The binder covers a patch of helix, strand and loop on a glycosyltransferase from Thermodesulfobacteriota, where charged side chains lie among nonpolar ones. The binder is an antibody Fv. All structures are predicted, and the effect of each substitution is inferred from computation rather than measured.

Target sequence: MPSFQKLVILFTRYPQAGKCKTRLIPALGKDRAMMVYKELVSHILKRLDTFIASTSNTDLTIFFTGGSEQSMQEWLGHDYICEQQQGKDLGERMAMALIFGLNRKQDTLLIGSDCPGIDAAILKEGFQALQNNDLVIGPAHDGGYYLIGITGTLNPTLCSQLFTNIPWGSSIVYSETIALTEKLGLRTHILKKLHDIDTEEDLHYFYHRPHPQ

Starting design: VH: EVQLQESGPSLVKPSQTLSLTCSVTGDSSTKARYSWIRKFPGNKLEYMGYILYHGVIGYHPSLKSRISITRDTSKNQYYLQLNSVTTEDTATYYCARGKLKYWGQGTSVTVSS VL: DIVLTQSPATLSVTPGDSVSLSCRASQSVFNYLHWYQQKSHESPRLLIKYATRLESGIPSRFSGSGSGTDFTLSINSVETEDFGMYFCQQFFTSQSTFGGGTKLEIK

This is the structural model for those sequences.
């Protein structure tokens, strides 16, 4: 019985002051908001690498925007496989990244950089769910999602349709996506909800420990 | 210029623990993985495991029960322990940096009574 | 485990000949394959990255082709310094593996 290879995609933006975590800028300034973003990505990458190290036939690809392959290598080192995000908007970029996995017949989990609660248990549940489902989604408290995954055998046209006419950046992204999965007849598994880090009020979900240094 | 050098015993008795050190010089603060690879007498290469810059470690499944990779960043040294060795562990052992672009010279280890 | 099978095990040629070395994967590794050369008493040297990309400083007579399960390292006009062992390596999975090697020797 053939076993599909597994793919984890991390969506990132190359960190630039003023261009990441912009809702933190009024409270923290451009440079500190950028440092929060870098810390989130580093934290999430460590958790993804821990999962990859504990499994077989799973790889990790970073899909980036807002920089070059060289700038990503200067930031994260040379050991990650990086691909440029392609597409006119977030929906198209996510669809094309998932189709990258479909072209390789990989069960794929696409993960954002906003939810520090992502861990190996969530990733394991996500891949296990794709054995019996077309789709897996991890909702975020902001009304979006931190994870969306597809089985490696999903029809690419259905994959593309999943991201069509979604109001990106709104509090209804998750609910609109679920309604669309039902319309498209996709078997869907829902993971636990996680807190995203977007505003000053969210910082305690990441900086849990009081370290005044 | 990054340079790697393996060191440790050239002879180890069966059932003992093989311990090797990879000393790194000329390394900048560039984020990179470090790996251990061995070459058996028949020219067969085996990727034993790695440690990433943030400390995550991965091991070859067949070695997982008896291998340990650790480091001391203050000394810029990386360590391999292989427990309960047998004569089948006789090999040349290499450390490597990155995706195996930079290799040490290798150190030959014989497991024999 | 992803098994890489290299063939032939030994290839005897005269300098000036052009040769092709094969690496076949037991399942697709896409383009996540490197080629290495190892001469006697030396450490492996990276020749080709990602199946087709020539590493800086490697002579242009070396080239790589293929994707998926079938890969080829080609040497146009073998030189005396090219004799030695050649290995392929897949890094598609965290458990990276090497092929068994091809010995390139003088006829």
């Amino acid at each position: 019985m053939p076993s599909f290879q597994k793919l984890v995609i991390l969506f990132t933006r190359y960190p630039q002051a003023g261009k990441c975590k912009t809702r933190l800028i009024p409270a923290l300034g451009k440079d500190r908001a950028m440092m929060v973003y870098k810390e989130l990505v580093s934290h999430i990458l460590k958790r993804l690498d821990t999962f990859i190290a504990s499994t077989s036939n799973t790889d990790l690809t970073i899909f980036f925007t807002g920089g070059s392959e060289q700038s990503m290598q200067e930031w994260l080192g040379h050991d990650y496989i990086c691909e440029q995000q392609q597409g006119k908007d977030l929906g198209e970029r996510m669809a094309m990244a998932l189709i990258f996995g479909l072209n390789r017949k990989q069960d794929t989990l696409l993960i954002g950089s906003d939810c520090p609660g992502i861990d190996a248990a969530i990733l394991k549940e996500g891949f296990q769910a794709l054995q019996n489902n077309d789709l897996v989604i991890g909702p975020a408290h902001d009304g979006g999602y931190y994870l969306i995954g597809i089985t490696g055998t999903l029809n690419p046209t259905l994959c593309s349709q999943l991201f069509t006419n979604i109001p990106w950046g709104s509090s209804i992204v998750y609910s609109e996506t679920i309604a669309l999965t039902e319309k498209l007849g996709l078997r869907t598994h829902i993971l636990k909800k996680l807190h995203d880090i977007d505003t000053e009020e969210d910082l305690h979900y990441f900086y849990h420990r009081p370290h005044p240094q | 210029e990054v340079q790697l050098q393996e060191s440790g015993p050239s002879l180890v008795k069966p059932s003992q623990t093989l311990s090797l050190t990879c000393s790194v010089t000329g390394d900048s603060s560039t984020k990179a993985r470090y790996s251990w690879i061995r070459k058996f007498p028949g020219n067969k290469l085996e990727y034993m495991g790695y440690i990433l810059y943030h400390g995550v470690i991965g091991y070859h499944p067949s070695l997982k029960s008896r291998i340990s990779i650790t480091r001391d960043t203050s000394k810029n040294q990386y360590y391999l322990q292989l427990n309960s060795v047998t004569t089948e562990d006789t090999a040349t052992y290499y450390c490597a940096r990155g995706k195996l672009k930079y290799w040490g010279q290798g150190t030959s280890v014989t497991v024999s009574s | 485990d992803i098994v890489l099978t290299q063939s032939p095990a030994t290839l005897s040629v005269t300098p000036g000949d052009s040769v092709s070395l094969s690496c076949r994967a037991s399942q697709s590794v896409f383009n996540y394959l490197h080629w290495y050369q190892q001469k006697s008493h030396e450490s492996p040297r990276l020749l080709i990255k990602y199946a087709t990309r020539l590493e800086s400083g490697i002579p242009s007579r070396f080239s790589g082709s293929g994707s998926g399960t079938d890969f080829t390292l080609s040497i146009n006009s073998v030189e005396t310094e090219d004799f030695g062992m050649y290995f392929c390596q897949q890094f598609f999975t965290s458990q990276s593996t090497f092929g068994g090697g091809t010995k390139l020797e003088i006829k």

Numbering is sequential along each chain, and residues without a heavy-chain or light-chain label belong to the target. Initially, the heavy chain lies against the helix bearing K46 and D49 and the stretch from W75 to Y80, while the light chain reaches Q5, D59, I81 and R104. Each trial is compared with the incumbent, the best design up to that point.

Trial 1 makes light-chain Y32P, replacing a CDR-L1 tyrosine that rests on I81. Predicted affinity is higher, and the variant becomes the incumbent. Proline still contacts I81, while light-chain N31 gains a hydrogen bond to D59 and light-chain T93 meets I52. Removing the aromatic ring may let the neighboring residues settle closer.

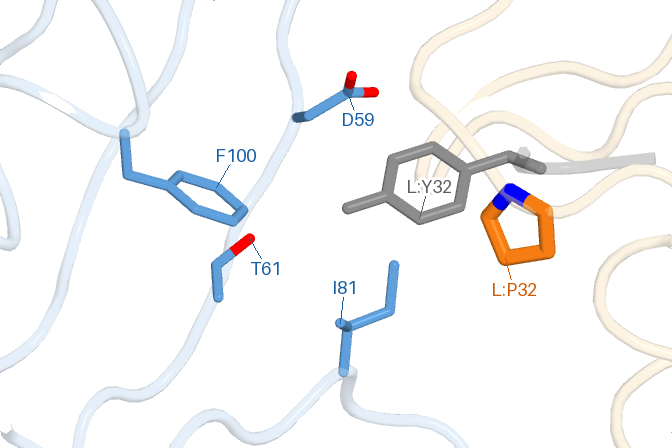
Light-chain Y32P near D59, T61, I81 and F100, with the old side chain gray, the new one orange and target residues blue. In every panel, a dashed line is a polar contact in that particular model; the text goes by what most predictions agree on, which may be fewer bonds.

Trial 2 combines heavy-chain T30L/G58L/G98K with light-chain T93M. The heavy-chain threonine lies against H78, the glycines graze A53 and D79, respectively, and the light-chain threonine contacts I52. The set is computed to be strongly unfavorable and is discarded. No reliable binding arrangement emerges. All four replacements add bulk, so crowding is plausible, but none can be singled out.

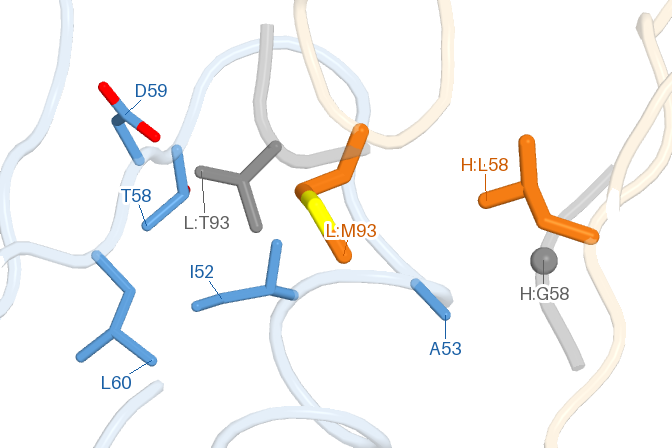
Light-chain T93M and heavy-chain G58L, shown with I52, A53, T58, D59 and L60.

In trial 3, light-chain F92S replaces a CDR-L3 phenylalanine lying against Q5 and D59. The modelled interface improves, and the substitution is kept. Serine donates a hydrogen bond to D59, suggesting that a small hydroxyl suits this polar spot better than a hydrophobic ring.

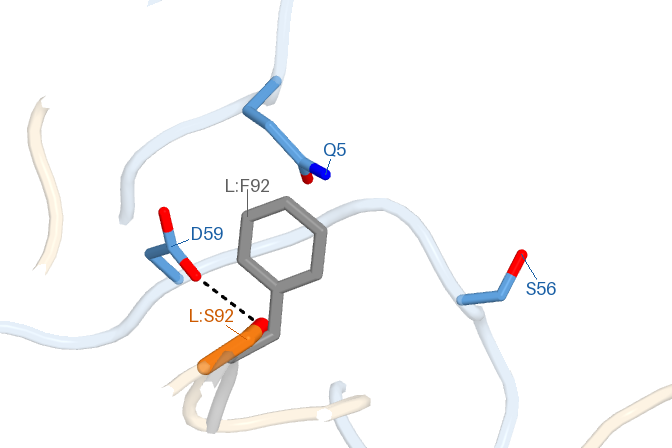
Light-chain F92S beside Q5, S56 and D59.

Trial 4 shortens a glutamine that only brushes S56, through light-chain Q95N. Predicted binding is essentially unchanged, so the incumbent stands. Asparagine makes the same marginal contact, and heavy-chain P61 now meets S56. The length of this peripheral amide seems to matter little.

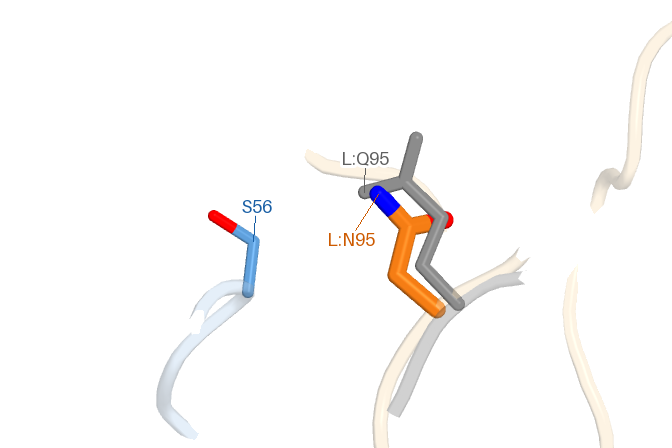
Light-chain Q95N next to S56.

Trial 5 joins heavy-chain Y50F/Y53L/G58Y to light-chain S94Q. Heavy-chain Y50 and G58 skim A53, heavy-chain Y53 skims L76 and Y80, and the serine sits against S56, hydrogen bonding to its backbone. Predicted affinity is much lower, and nothing is retained. The model cannot place the antibody with confidence. A ring in place of glycine might crowd the helix, although the other substitutions could equally be responsible.

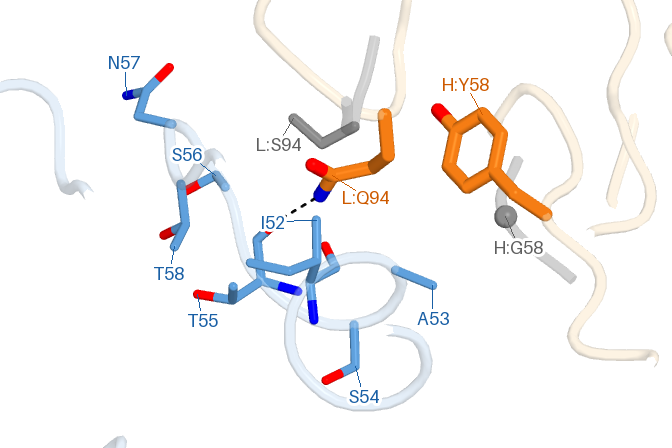
Light-chain S94Q and heavy-chain G58Y along the target segment from I52 to T58.

Heavy-chain Y50V and light-chain S94Y make up trial 6, again altering the tyrosine near A53 and the serine bonded to the S56 backbone. The modelled interface deteriorates sharply, and the pair is dropped. Valine makes no consistent contact, while the new tyrosine hydrogen bonds to D49 and lies across I52 and A53. These contacts may not compensate for losing the hold on the S56 loop.

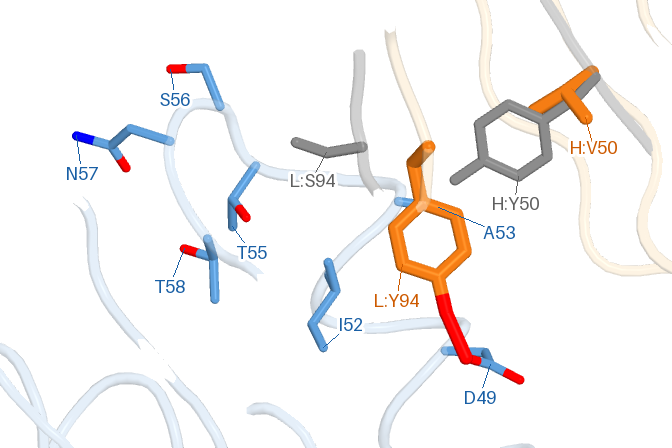
Light-chain S94Y and heavy-chain Y50V, with D49, I52, A53 and S56.

Trial 7 pairs heavy-chain Y53R, at the tyrosine bordering L76 and Y80, with light-chain P32F, at the proline on I81. Together they are expected to hurt binding severely and are not adopted. The complex has no dependable geometry to interpret. Phenylalanine restores aromatic bulk like that removed in trial 1, and arginine brings charge toward a nonpolar spot, so either may contribute.

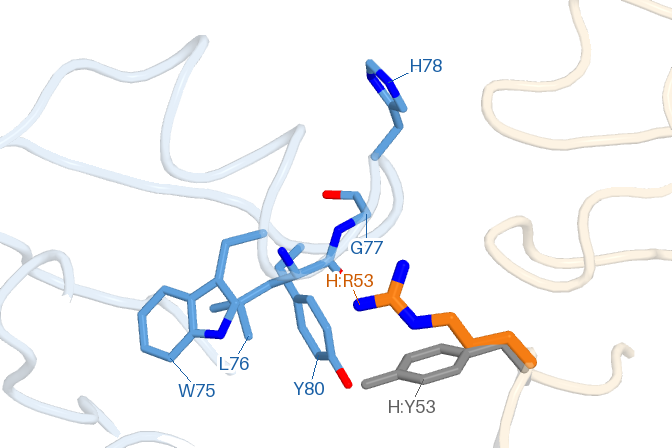
Heavy-chain Y53R, overlaid on the earlier design's pose, near W75, L76, H78 and Y80.

Trial 8 introduces heavy-chain L52P and light-chain F30L. The original leucine rests on D49, and the phenylalanine lies against R104, to which its backbone also hydrogen bonds. Predicted binding is far weaker, leaving the incumbent in place. The antibody's position becomes uncertain. Proline could distort CDR-H2, and leucine lacks the flat aromatic face that can pair with an arginine.

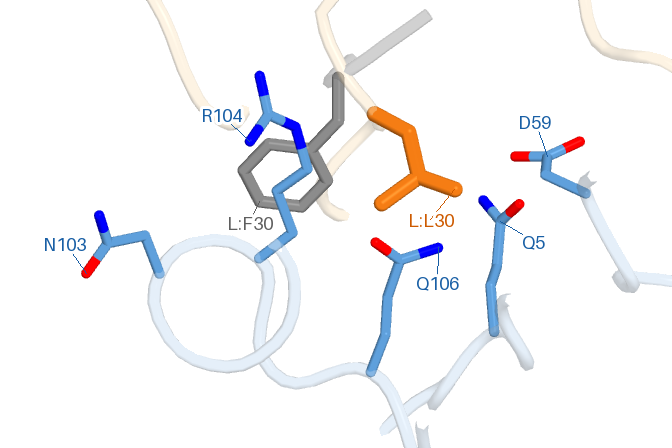
Light-chain F30L among Q5, D59, N103, R104 and Q106.

Trial 9 tests heavy-chain L52I with light-chain F30R/F91Y/S94E, whose original residues contact D49, R104, I81 and S56, respectively. The combination is computed to be highly unfavorable and is set aside. The antibody shifts, and light-chain T93 loses a hydrogen bond to the L60 backbone. Isoleucine keeps the D49 contact, but tyrosine has no stable partner, and glutamate lies on I52 without the S56 bond. The new arginine sits close to R104, making charge repulsion one likely cost.

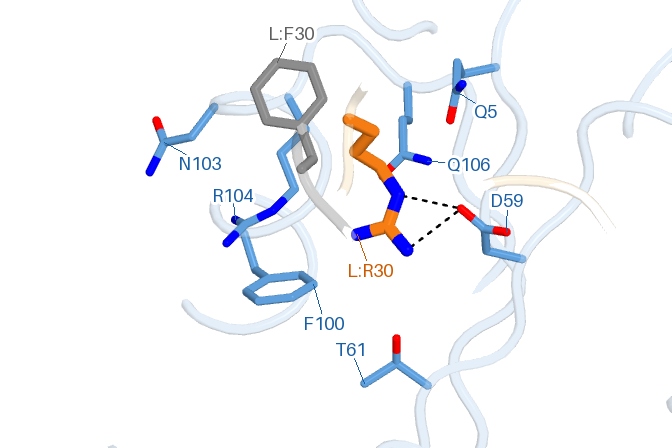
Light-chain F30R, with Q5, D59, F100 and R104.

In trial 10, light-chain F30G/S94Y replaces the ring on R104 and the serine bonded to the S56 backbone. Predicted affinity falls steeply, and neither substitution is kept. Glycine scarcely reaches R104, while tyrosine again bonds to D49 and spreads over I52, D59 and L60. Heavy-chain contacts around L76 to D79 also rearrange. Both setbacks involving light-chain S94Y cast suspicion on it, though it is never tested alone.

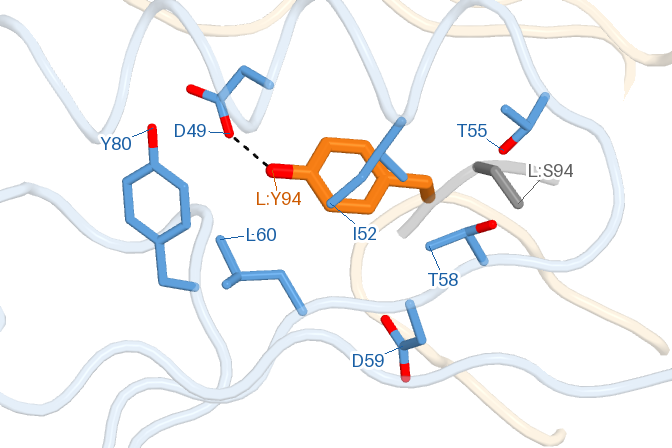
Light-chain S94Y amid D49, I52, T58, D59 and L60.

Trial 11 combines heavy-chain G98D/K99M with light-chain P32R/Q95N. In CDR-H3, the glycine grazes D79, and the lysine lies against D79 and bonds to the Y80 backbone. The proline contacts I81, and the glutamine brushes S56. Predicted binding is stronger, and all four substitutions enter the incumbent.

Arginine keeps the I81 contact and adds a salt bridge to E83 and a hydrogen bond to T61. Methionine rests on D79 and bonds to it through its own backbone, while aspartate meets H78 despite the like charge of nearby D79. Asparagine has no persistent contact. Elsewhere, light-chain F30 reaches F100 and light-chain R53 pairs with E69, although light-chain T93 loses its L60 bond. The new salt bridges plausibly help, but the credit cannot be divided.

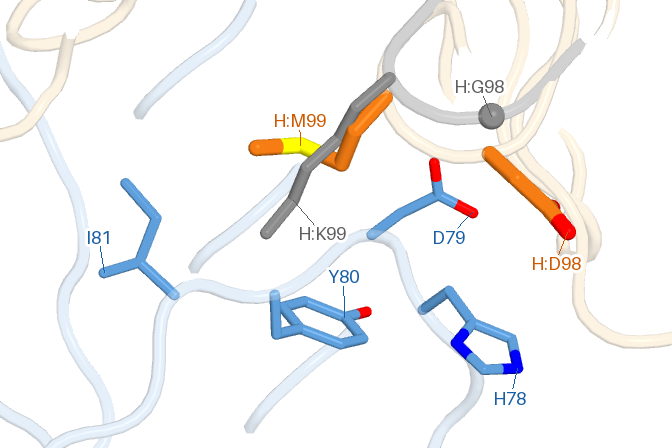
Heavy-chain G98D/K99M beside H78, D79, Y80 and I81.

Trial 12 makes heavy-chain G58A and light-chain S94N. The glycine is just within reach of A53, and the serine now bonds to the backbone of N57 and T58. The pair is expected to help binding and is carried forward. Alanine settles against A53, and asparagine contacts I52 and hydrogen bonds to the backbone of I52 and T55. Light-chain T93 gains a bond to the S56 backbone and a contact with T58. Modest enlargement appears to fit the end of this helix, where the larger replacements tried earlier may not.

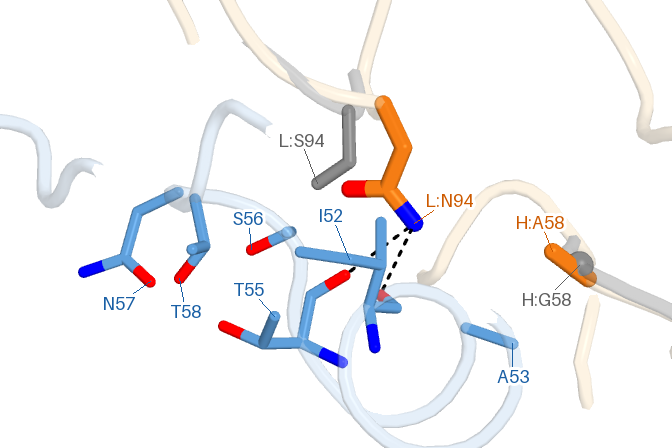
Light-chain S94N and heavy-chain G58A, with I52, A53 and T55 to T58.

Trial 13 couples heavy-chain Y50W, at a tyrosine skimming I52 and A53, with light-chain N95T, at an asparagine that now rests on S56. The modelled interface deteriorates, and the incumbent is retained. Tryptophan only grazes A53, and threonine holds no regular contact. The antibody shifts, gaining light-chain contacts with S3 but losing those of heavy-chain A58 with A53, light-chain S28 with Q5 and light-chain F30 with F100. The larger ring may displace it.

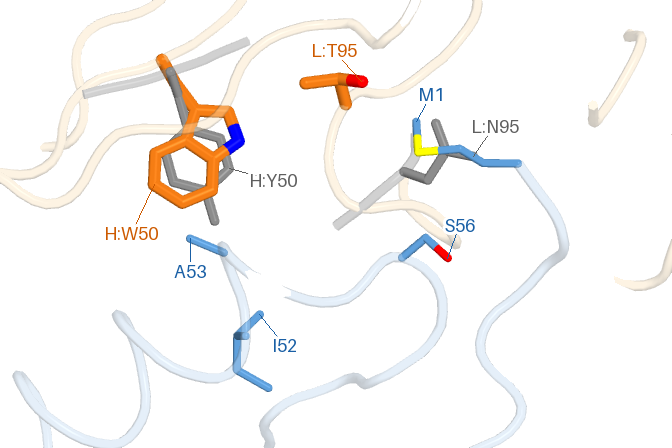
Heavy-chain Y50W and light-chain N95T near M1, I52, A53 and S56.

Trial 14 brings together heavy-chain L52P and light-chain R32G. The leucine lies on D49, while the arginine now forms salt bridges with both D59 and E83, bonds to T61 and contacts I81. Predicted affinity is far lower, so the variant is discarded. No trustworthy complex is obtained. Glycine cannot supply the arginine's interactions, but the proline, also present in trial 8, may share the blame.

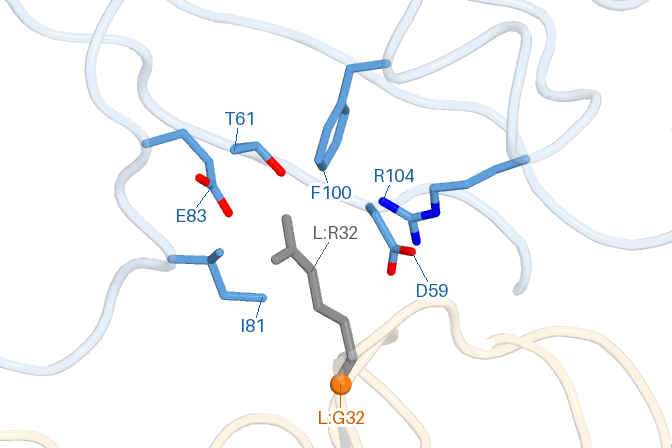
Light-chain R32G, shown with D59, T61, I81 and E83.

Trial 15 makes heavy-chain R33K/L52I. The arginine lies against D79 and bonds to it through its backbone, and the leucine contacts D49. The pair is computed to be favorable and becomes the incumbent. Both replacements preserve those contacts. Heavy-chain H54 and D98 make additional backbone hydrogen bonds to K46 and D79, respectively, while light-chain T93 leaves T58. A subtle reseating of the loops is possible, but the direct contacts do not explain the gain.

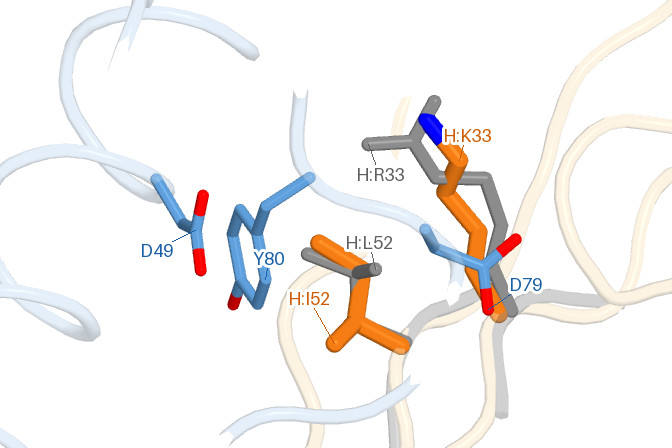
Heavy-chain R33K/L52I beside D49, D79 and Y80.

The best design overall is that of trial 15, carrying heavy-chain R33K/L52I/G58A/G98D/K99M and light-chain Y32R/F92S/S94N/Q95N relative to the start. Its predicted binding is far stronger than the starting design's, and its interface is modelled with confidence.

Final design: VH: EVQLQESGPSLVKPSQTLSLTCSVTGDSSTKAKYSWIRKFPGNKLEYMGYIIYHGVIAYHPSLKSRISITRDTSKNQYYLQLNSVTTEDTATYYCARDMLKYWGQGTSVTVSS VL: DIVLTQSPATLSVTPGDSVSLSCRASQSVFNRLHWYQQKSHESPRLLIKYATRLESGIPSRFSGSGSGTDFTLSINSVETEDFGMYFCQQFSTNNSTFGGGTKLEIK

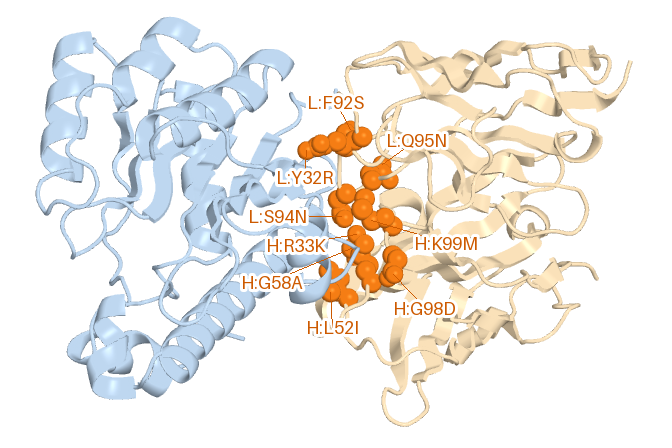
The whole final complex, with the target pale blue, the binder pale orange and side chains that differ from the start as orange spheres.

On the light chain, the predictions favor an arginine at position 32 that spans I81 to reach D59, T61 and E83, a phenylalanine at 30 against F100 and R104, and another at 91 on I81. They also favor compact polar residues in CDR-L3: serine at 92 near Q5 and D59, and asparagine at 94 for the backbone of I52 and T55. Light-chain R53 supplies a positive partner for E69.

On the heavy chain, the favored design meets the K46 to A53 helix with a branched aliphatic residue at 52, histidine at 54, valine at 56 and alanine at 58. Positions 33, 98 and 99 hold D79 through their backbones, so a positive side chain at 99 appears dispensable.

The predictions argue against proline at heavy-chain 52, large residues at heavy-chain 58 or light-chain 94, a positive charge facing R104, and replacement of light-chain F30 or heavy-chain Y50 and Y53. These cautions all come from combined substitutions, so they are less certain than the isolated gains from removing the aromatic rings at light-chain 32 and 92.